A minibinder for the LytR cell envelope-related transcriptional attenuator

The target is a LytR attenuator from Streptosporangiaceae, or possibly one domain of it: MAMSSRARLVRSAILLTASLLMSGCVTTWQVDPAVLDEVRSVGKVIGEVTYDGIWEDTNDIVTTFVIDVGGKSGPDSVDRAIDLLGGRGWKALRTDLPASVTMGSPKWGNDQLVVRPFDPREVKNEPEIEKEISRKSPDPEALVVVLAWEGASED

The starting binder has 65 residues: MKIIFSEFFPNLSKEERDVYRNEIAYFISKYQSFFKNASKLSEEEREEIIEEMREEFKEFLKKKQ

In silico complex, binder last:
Amino acid sequence: MAMSSRARLVRSAILLTASLLMSGCVTTWQVDPAVLDEVRSVGKVIGEVTYDGIWEDTNDIVTTFVIDVGGKSGPDSVDRAIDLLGGRGWKALRTDLPASVTMGSPKWGNDQLVVRPFDPREVKNEPEIEKEISRKSPDPEALVVVLAWEGASED
Amino acid sequence: MKIIFSEFFPNLSKEERDVYRNEIAYFISKYQSFFKNASKLSEEEREEIIEEMREEFKEFLKKKQ
């Protein structure tokens, strides 16, 4: 079974490189662009990244934001972000591990936001982002992360 | 950047993908530097990191029971 594990790692590296060629053959799920605007409006956006999460039959477009909402800690910033999003009609659907909250809105169908504390270790190998975070925020441990992607329902 | 979720979460049904979207997003975010730098790692190093991620994800799912 070591051969199978090694073969999977090689396939993973190849598939990461080659998957750019396959994105046109699957169903793409992404949030309404207005959802992204609502997320940007809750505070000072420190960083933003979008990636494609690929399954065999879907391509999930995920946008991740690091936001300064004026909180005093990670948990406080999560609470503040939830309140601000609540003012736009977003409702908590469930609490997830670790310390994250999933929110939905009747306005936006199956679009979901995942709200969690920012951990500065997530970007320690991204020096340009670390520099931007230090420049834009007095306390990186008091930032919130919001991930936006469309929740799947029955196909 | 493209991430092949089926290589990292091979046993999830469509329903489980929706149920565990938060866990998937969390683990992808946590391992994002690995995906960016995977070509600089040896095959053995990549194998070790992916196995650690899969085991950690399985443990998270067990804790939700």

The site lies mostly on the target's β-strands, where aromatic and aliphatic side chains, including Trp29, Tyr51, Trp55, Val62, Leu147 and Trp149, sit among charged ones such as Asp60, Arg94 and Arg116. All structures and binding effects described here are computed, and none has been measured. The starting binder cannot be placed on the target with confidence. Each design is made from, and compared with, the best one so far, called the parent.

With Glu7→Arg in a loop and Ser33→Arg in the first helix, the binder is predicted to bind about the same. Neither it nor the parent has a reliable placement, so there are no contacts to compare, and the parent stays.

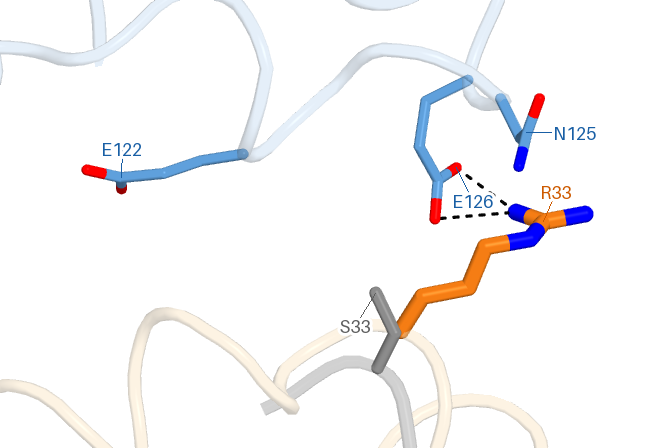
Ser33→Arg, with the old side chain in gray, the new in orange, and target Glu122, Asn125 and Glu126 in blue. In every panel, a dashed line is a polar contact in that particular model; a bond that most other predictions lack is treated as absent in the text.

If the binder is given Glu7→Asp, it is expected to bind much as before. Shortening this acidic loop side chain leaves the binding mode undefined, and the substitution is dropped.

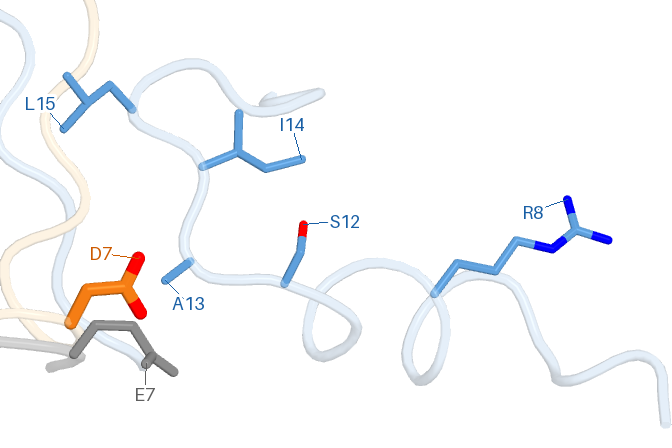
Glu7→Asp, with target Arg8, Ser12, Ile14 and Leu15.

Introduce Phe5→Lys in the loop and Asp18→Leu in the first helix, and the result is an improvement in predicted binding. A defined complex now appears. Lys5 lies against target Gly53, Ile54 and Trp55, makes a backbone hydrogen bond with Ile54, and forms a salt bridge with target Asp60. Lysine offers both a hydrocarbon stem for packing and a charged tip, which phenylalanine lacks. Leu18 only grazes target Trp29. The credit cannot be divided between the substitutions, and both pass into the new parent.

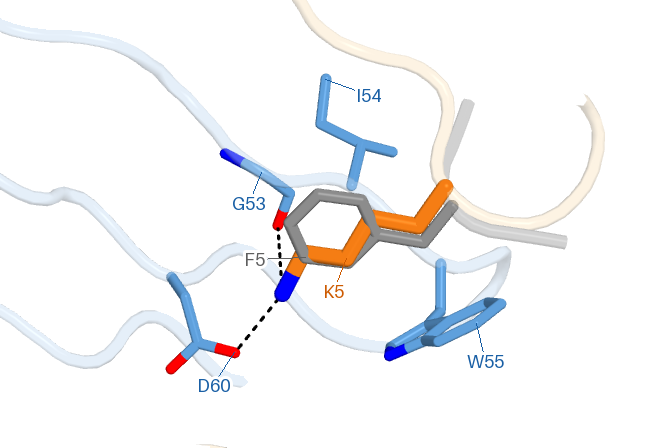
Phe5→Lys, with the old binder laid onto the new pose beside target Gly53, Ile54, Trp55 and Asp60.

The Met1→Gln variant is predicted to keep roughly the parent's affinity. This strand residue loses its packing against target Tyr51 but retains its backbone hydrogen bond with target Asp52, suggesting that the main chain matters more here than the side chain. Met1 stays.

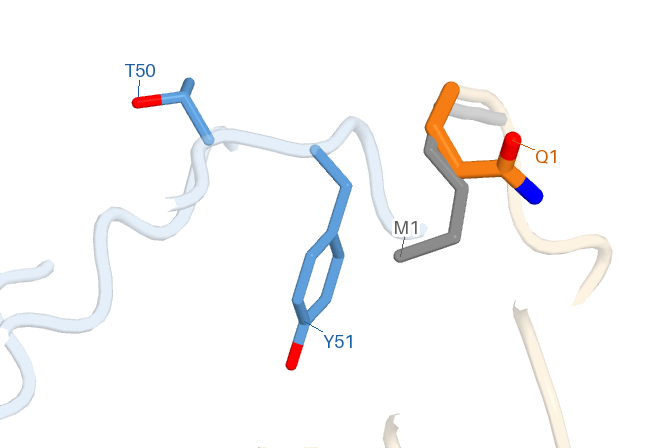
Met1→Gln, with target Thr50 and Tyr51.

The binder bearing Arg17→Gln is modelled to engage the target far less tightly than the parent. From the first helix, Arg17 rests on target Trp55 and pairs with target Glu56. Glutamine is shorter and neutral, and losing that salt bridge may be why no dependable complex emerges. Arg17 is retained.

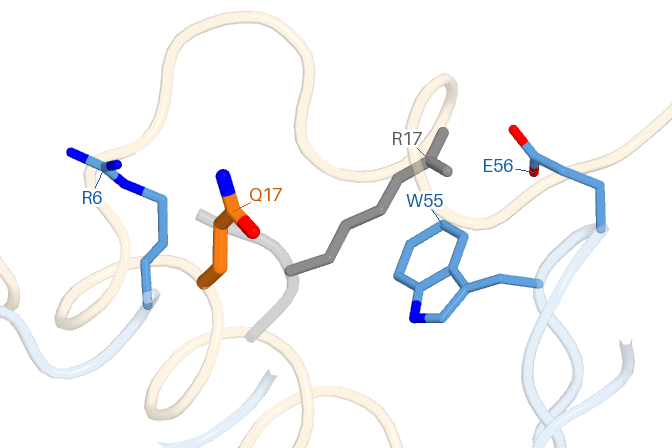
Arg17→Gln, with the variant laid onto the earlier design's pose beside target Arg6, Trp55 and Glu56.

With Lys2→Arg and Lys5→Phe in place, predicted binding is worse, and the pair is discarded. In the parent, strand residue Lys2 touches target Ile54 while Lys5 reaches target Asp60; the variant has no clear placement. Phenylalanine's inability to form the salt bridge is a plausible cause, though Arg2 may contribute.

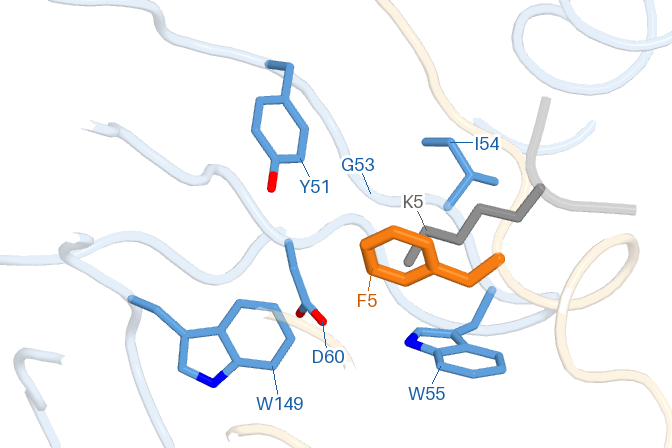
Lys5→Phe, with target Gly53, Ile54, Trp55 and Asp60.

If the binder is given Ser33→Gly, it is expected to bind better. Ser33 sits against target Glu126, whereas glycine only brushes that residue and its neighbors Glu122 and Asn125. Binder Lys36 also loses its salt bridge to Glu126. These contacts do not explain the gain, but the design becomes the parent.

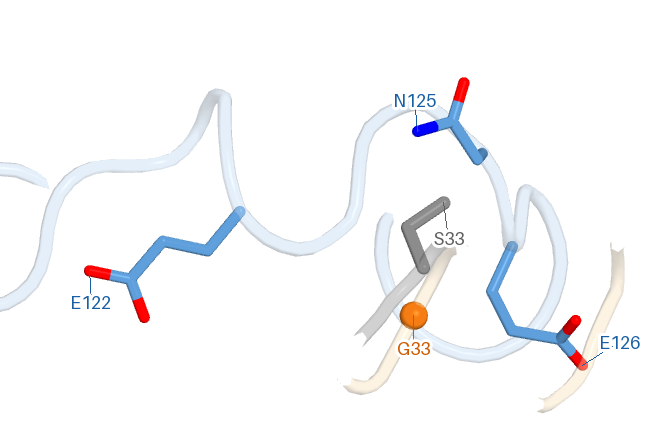
Ser33→Gly, with target Glu122, Asn125 and Glu126.

Introduce Gln32→Leu in the first helix, and computed binding improves. Glutamine lies against target Val49 and Tyr51 and hydrogen-bonds to target Thr64. Leucine gives up that bond and packs against all three, so this largely nonpolar patch appears to prefer a hydrocarbon to an amide. Leu32 is carried forward.

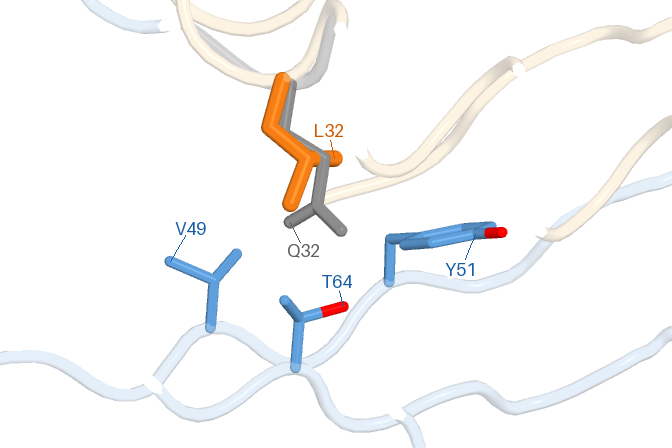
Gln32→Leu, with target Val49, Tyr51 and Thr64.

The Phe60→Leu variant, altered in the second helix, is predicted to lose affinity. Either side chain meets target Pro98, but contacts shift elsewhere. Binder Asn22 and Ala25 lose their hold on target Trp149 as binder Arg21 gains one, and binder Asn37 loses a hydrogen bond to the backbone of target Asn125. The larger ring may help position the first helix, and Phe60 stays.

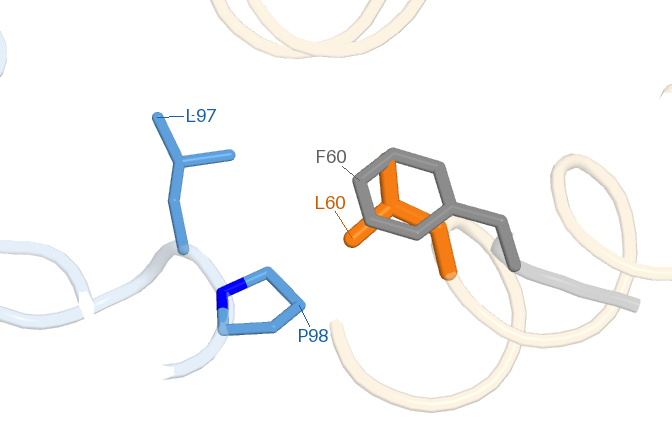
Phe60→Leu, with target Leu97 and Pro98.

The binder bearing Lys5→Trp and Phe60→Met is modelled to bind far less tightly and is set aside. It has no trustworthy placement. Tryptophan cannot pair with target Asp60, and methionine removes the ring next to target Pro98. Both losses echo earlier designs, although their shares here are unknown.

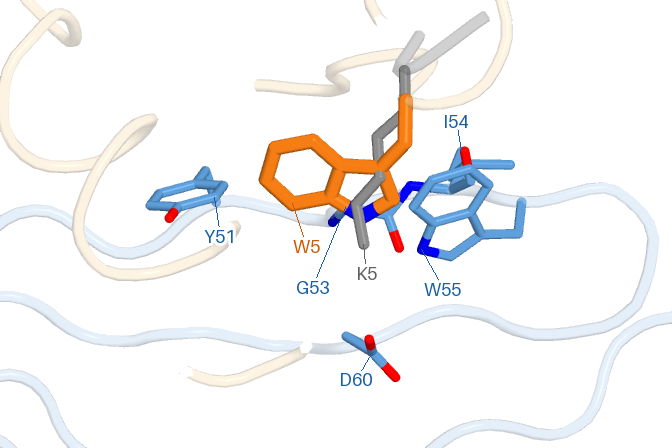
Lys5→Trp, with target Tyr51, Ile54, Trp55 and Asp60.

With Arg21→Leu in the first helix, the binder is predicted to bind far worse. Arg21 lies on target Trp29, forms a salt bridge with target Asp60 and hydrogen-bonds to the backbone of target Glu150. Leucine instead packs against target Trp149 and Ala152. Further along, binder Phe34 gains contacts while Ala25 and Leu32 lose some, suggesting that arginine's polar bonds hold the helix in register. The parent is unchanged.

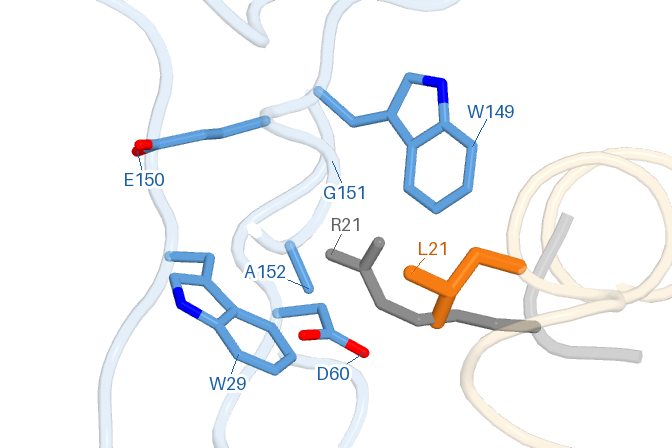
Arg21→Leu, with target Trp29, Asp60, Trp149, Glu150 and Ala152.

If the binder is given Asn22→Glu, at the next helical position, it is expected to bind better. Asparagine packs against and hydrogen-bonds to target Trp149. Glutamate keeps the packing, extends it to target Leu97, Thr102 and Val114, hydrogen-bonds to Thr102 and pairs with target Arg94. Its reach and charge both seem to suit this spot. An unfavorable approach of binder Glu23 to target Asp96 also disappears, amid other packing shifts. This design becomes the parent.

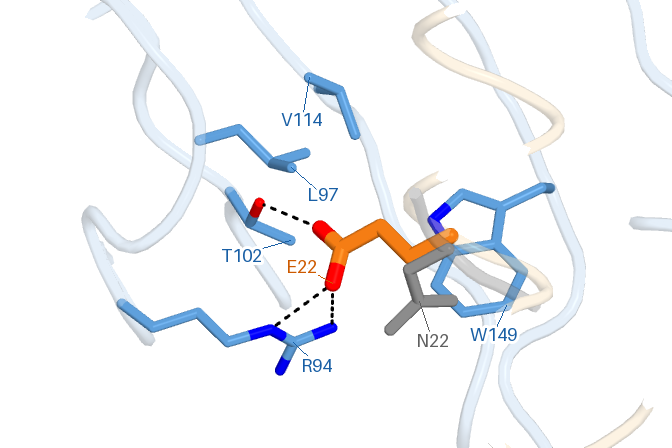
Asn22→Glu, with target Arg94, Leu97, Thr102, Val114 and Trp149.

Introduce Glu22→Asn and Ala25→Gly, and the result is a steep decline in predicted binding. Asn22 returns to its bond with target Trp149, giving up target Arg94 and Thr102. Ala25 rests on target Val62, whereas glycine scarcely reaches target Tyr51, Leu147 and Trp149. Removing the methyl group may loosen both packing and helix, adding to the cost of the reversal. Neither substitution is kept.

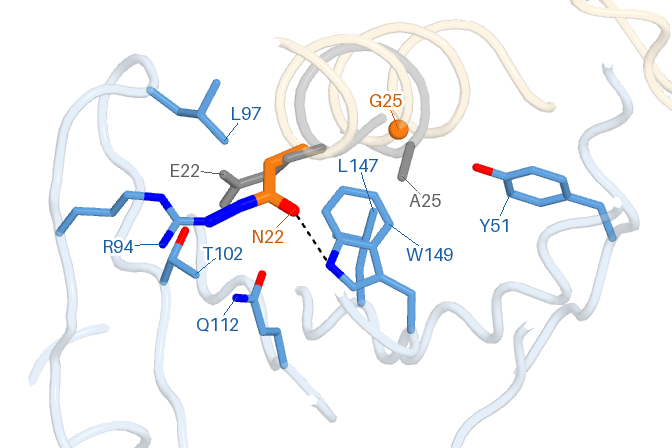
Glu22→Asn and Ala25→Gly, with target Tyr51, Arg94, Thr102, Leu147 and Trp149.

The variant with Glu22→Ile and Glu23→Phe is predicted to lose much of its affinity, and the parent stands. No convincing complex is found. Isoleucine cannot reproduce the bonds from Glu22 to target Arg94 and Thr102. Glu23 has only a glancing contact with target Leu97 to lose, but a bulky ring there could carry its own penalty.

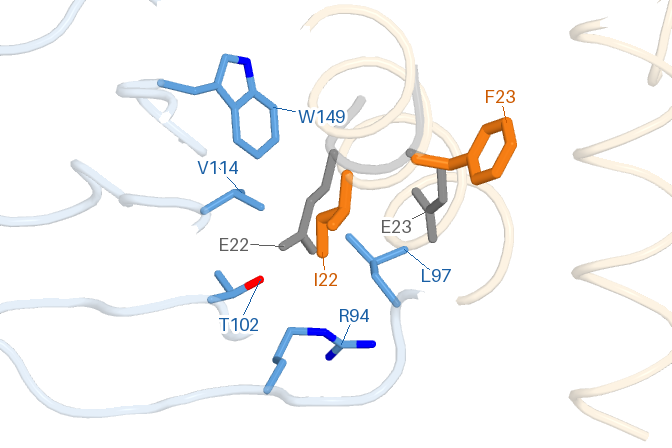
Glu22→Ile and Glu23→Phe, with target Arg94, Leu97, Thr102 and Trp149.

The binder bearing Ala25→Ile is modelled to engage the target more tightly. Isoleucine keeps alanine's contact with target Val62 and also reaches target Leu147 and Trp149, apparently filling nonpolar space that a methyl group leaves open. Binder Lys5 gains a hydrogen bond to the backbone of target Gly53, and binder Ser29 settles against target Leu147. Ile25 joins the parent.

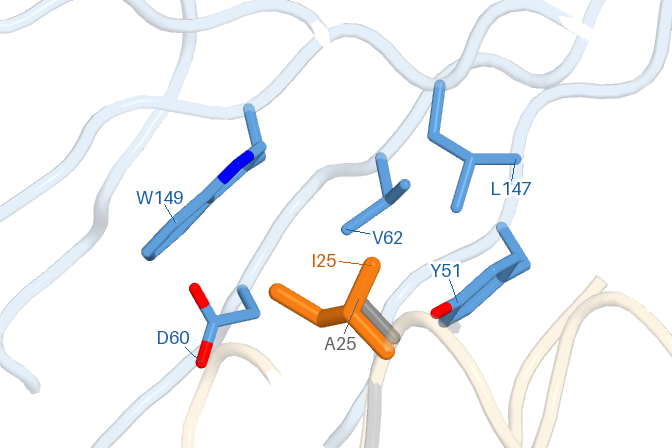
Ala25→Ile, with target Val62, Leu147 and Trp149.

With Arg21→Pro and Glu23→Tyr in place, predicted binding is far worse, and both are dropped. The binder's position becomes uncertain. Proline cannot make arginine's bonds to target Asp60 and Glu150, and it tends to disrupt helices. Any effect of tyrosine, replacing a side chain that just skims target Leu97, cannot be separated out.

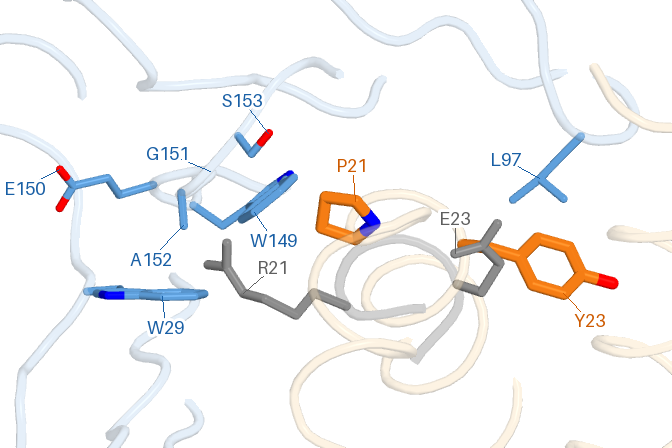
Arg21→Pro and Glu23→Tyr, with target Trp29, Leu97, Trp149 and Glu150.

If the binder is given Lys2→Arg in the strand and Ser6→Gln in the loop, it is expected to bind worse. Position 2 still meets target Ile54 and position 6 still meets target Trp55, so the contacts leave the decline unexplained. The parent is retained.

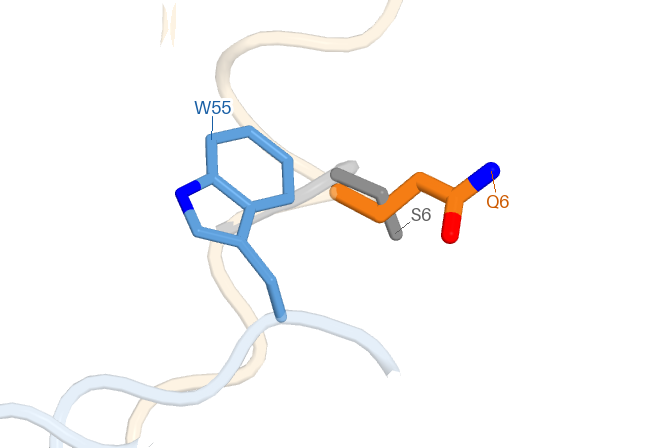
Ser6→Gln, with target Trp55.

Introduce Ser6→Ile and Ser29→Met, and computed binding falls sharply, with no reliable placement. In the parent, Ser6 lies against target Trp55, while Ser29 in the first helix touches target Leu147 and hydrogen-bonds to target Arg116 through both backbone and side chain. Methionine lacks the hydroxyl, and either larger residue might crowd the interface. Neither is adopted.

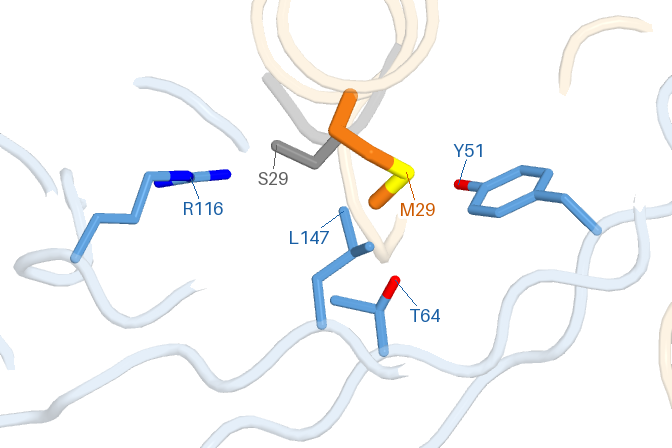
Ser29→Met, with target Tyr51, Thr64, Arg116 and Leu147.

The best design overall carries Phe5→Lys, Asp18→Leu, Asn22→Glu, Ala25→Ile, Gln32→Leu and Ser33→Gly. It has a confidently modelled interface and is predicted to bind far better than the start: MKIIKSEFFPNLSKEERLVYREEIIYFISKYLGFFKNASKLSEEEREEIIEEMREEFKEFLKKKQ

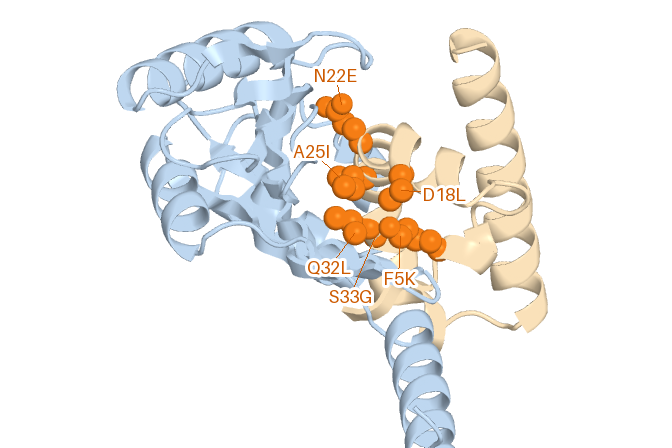
The final complex, with the target in pale blue, the binder in pale orange, and side chains that differ from the start as orange spheres.

The predictions favor a binder that pairs its backbone with target Asp52 and Ile54 through residues 1, 3 and 5, and lays a helix across the neighboring strands. They favor long, charged binder side chains that pack while reaching an opposite charge: Lys5 and Arg21 for target Asp60, Arg17 for target Glu56, and Glu22 for target Arg94. Branched hydrocarbons suit the nonpolar patches, with binder Ile25 over target Val62, Leu147 and Trp149, and binder Leu32 against target Tyr51 and Thr64. Phenylalanine is preferred to leucine at binder position 60, and glycine to serine at 33.

The predictions disfavor replacing those charged anchors with neutral residues. More tentatively, because the evidence comes from paired substitutions, they also argue against arginine at binder position 2, glycine at 25, aromatic rings at 23, and larger side chains in place of Ser6 and Ser29.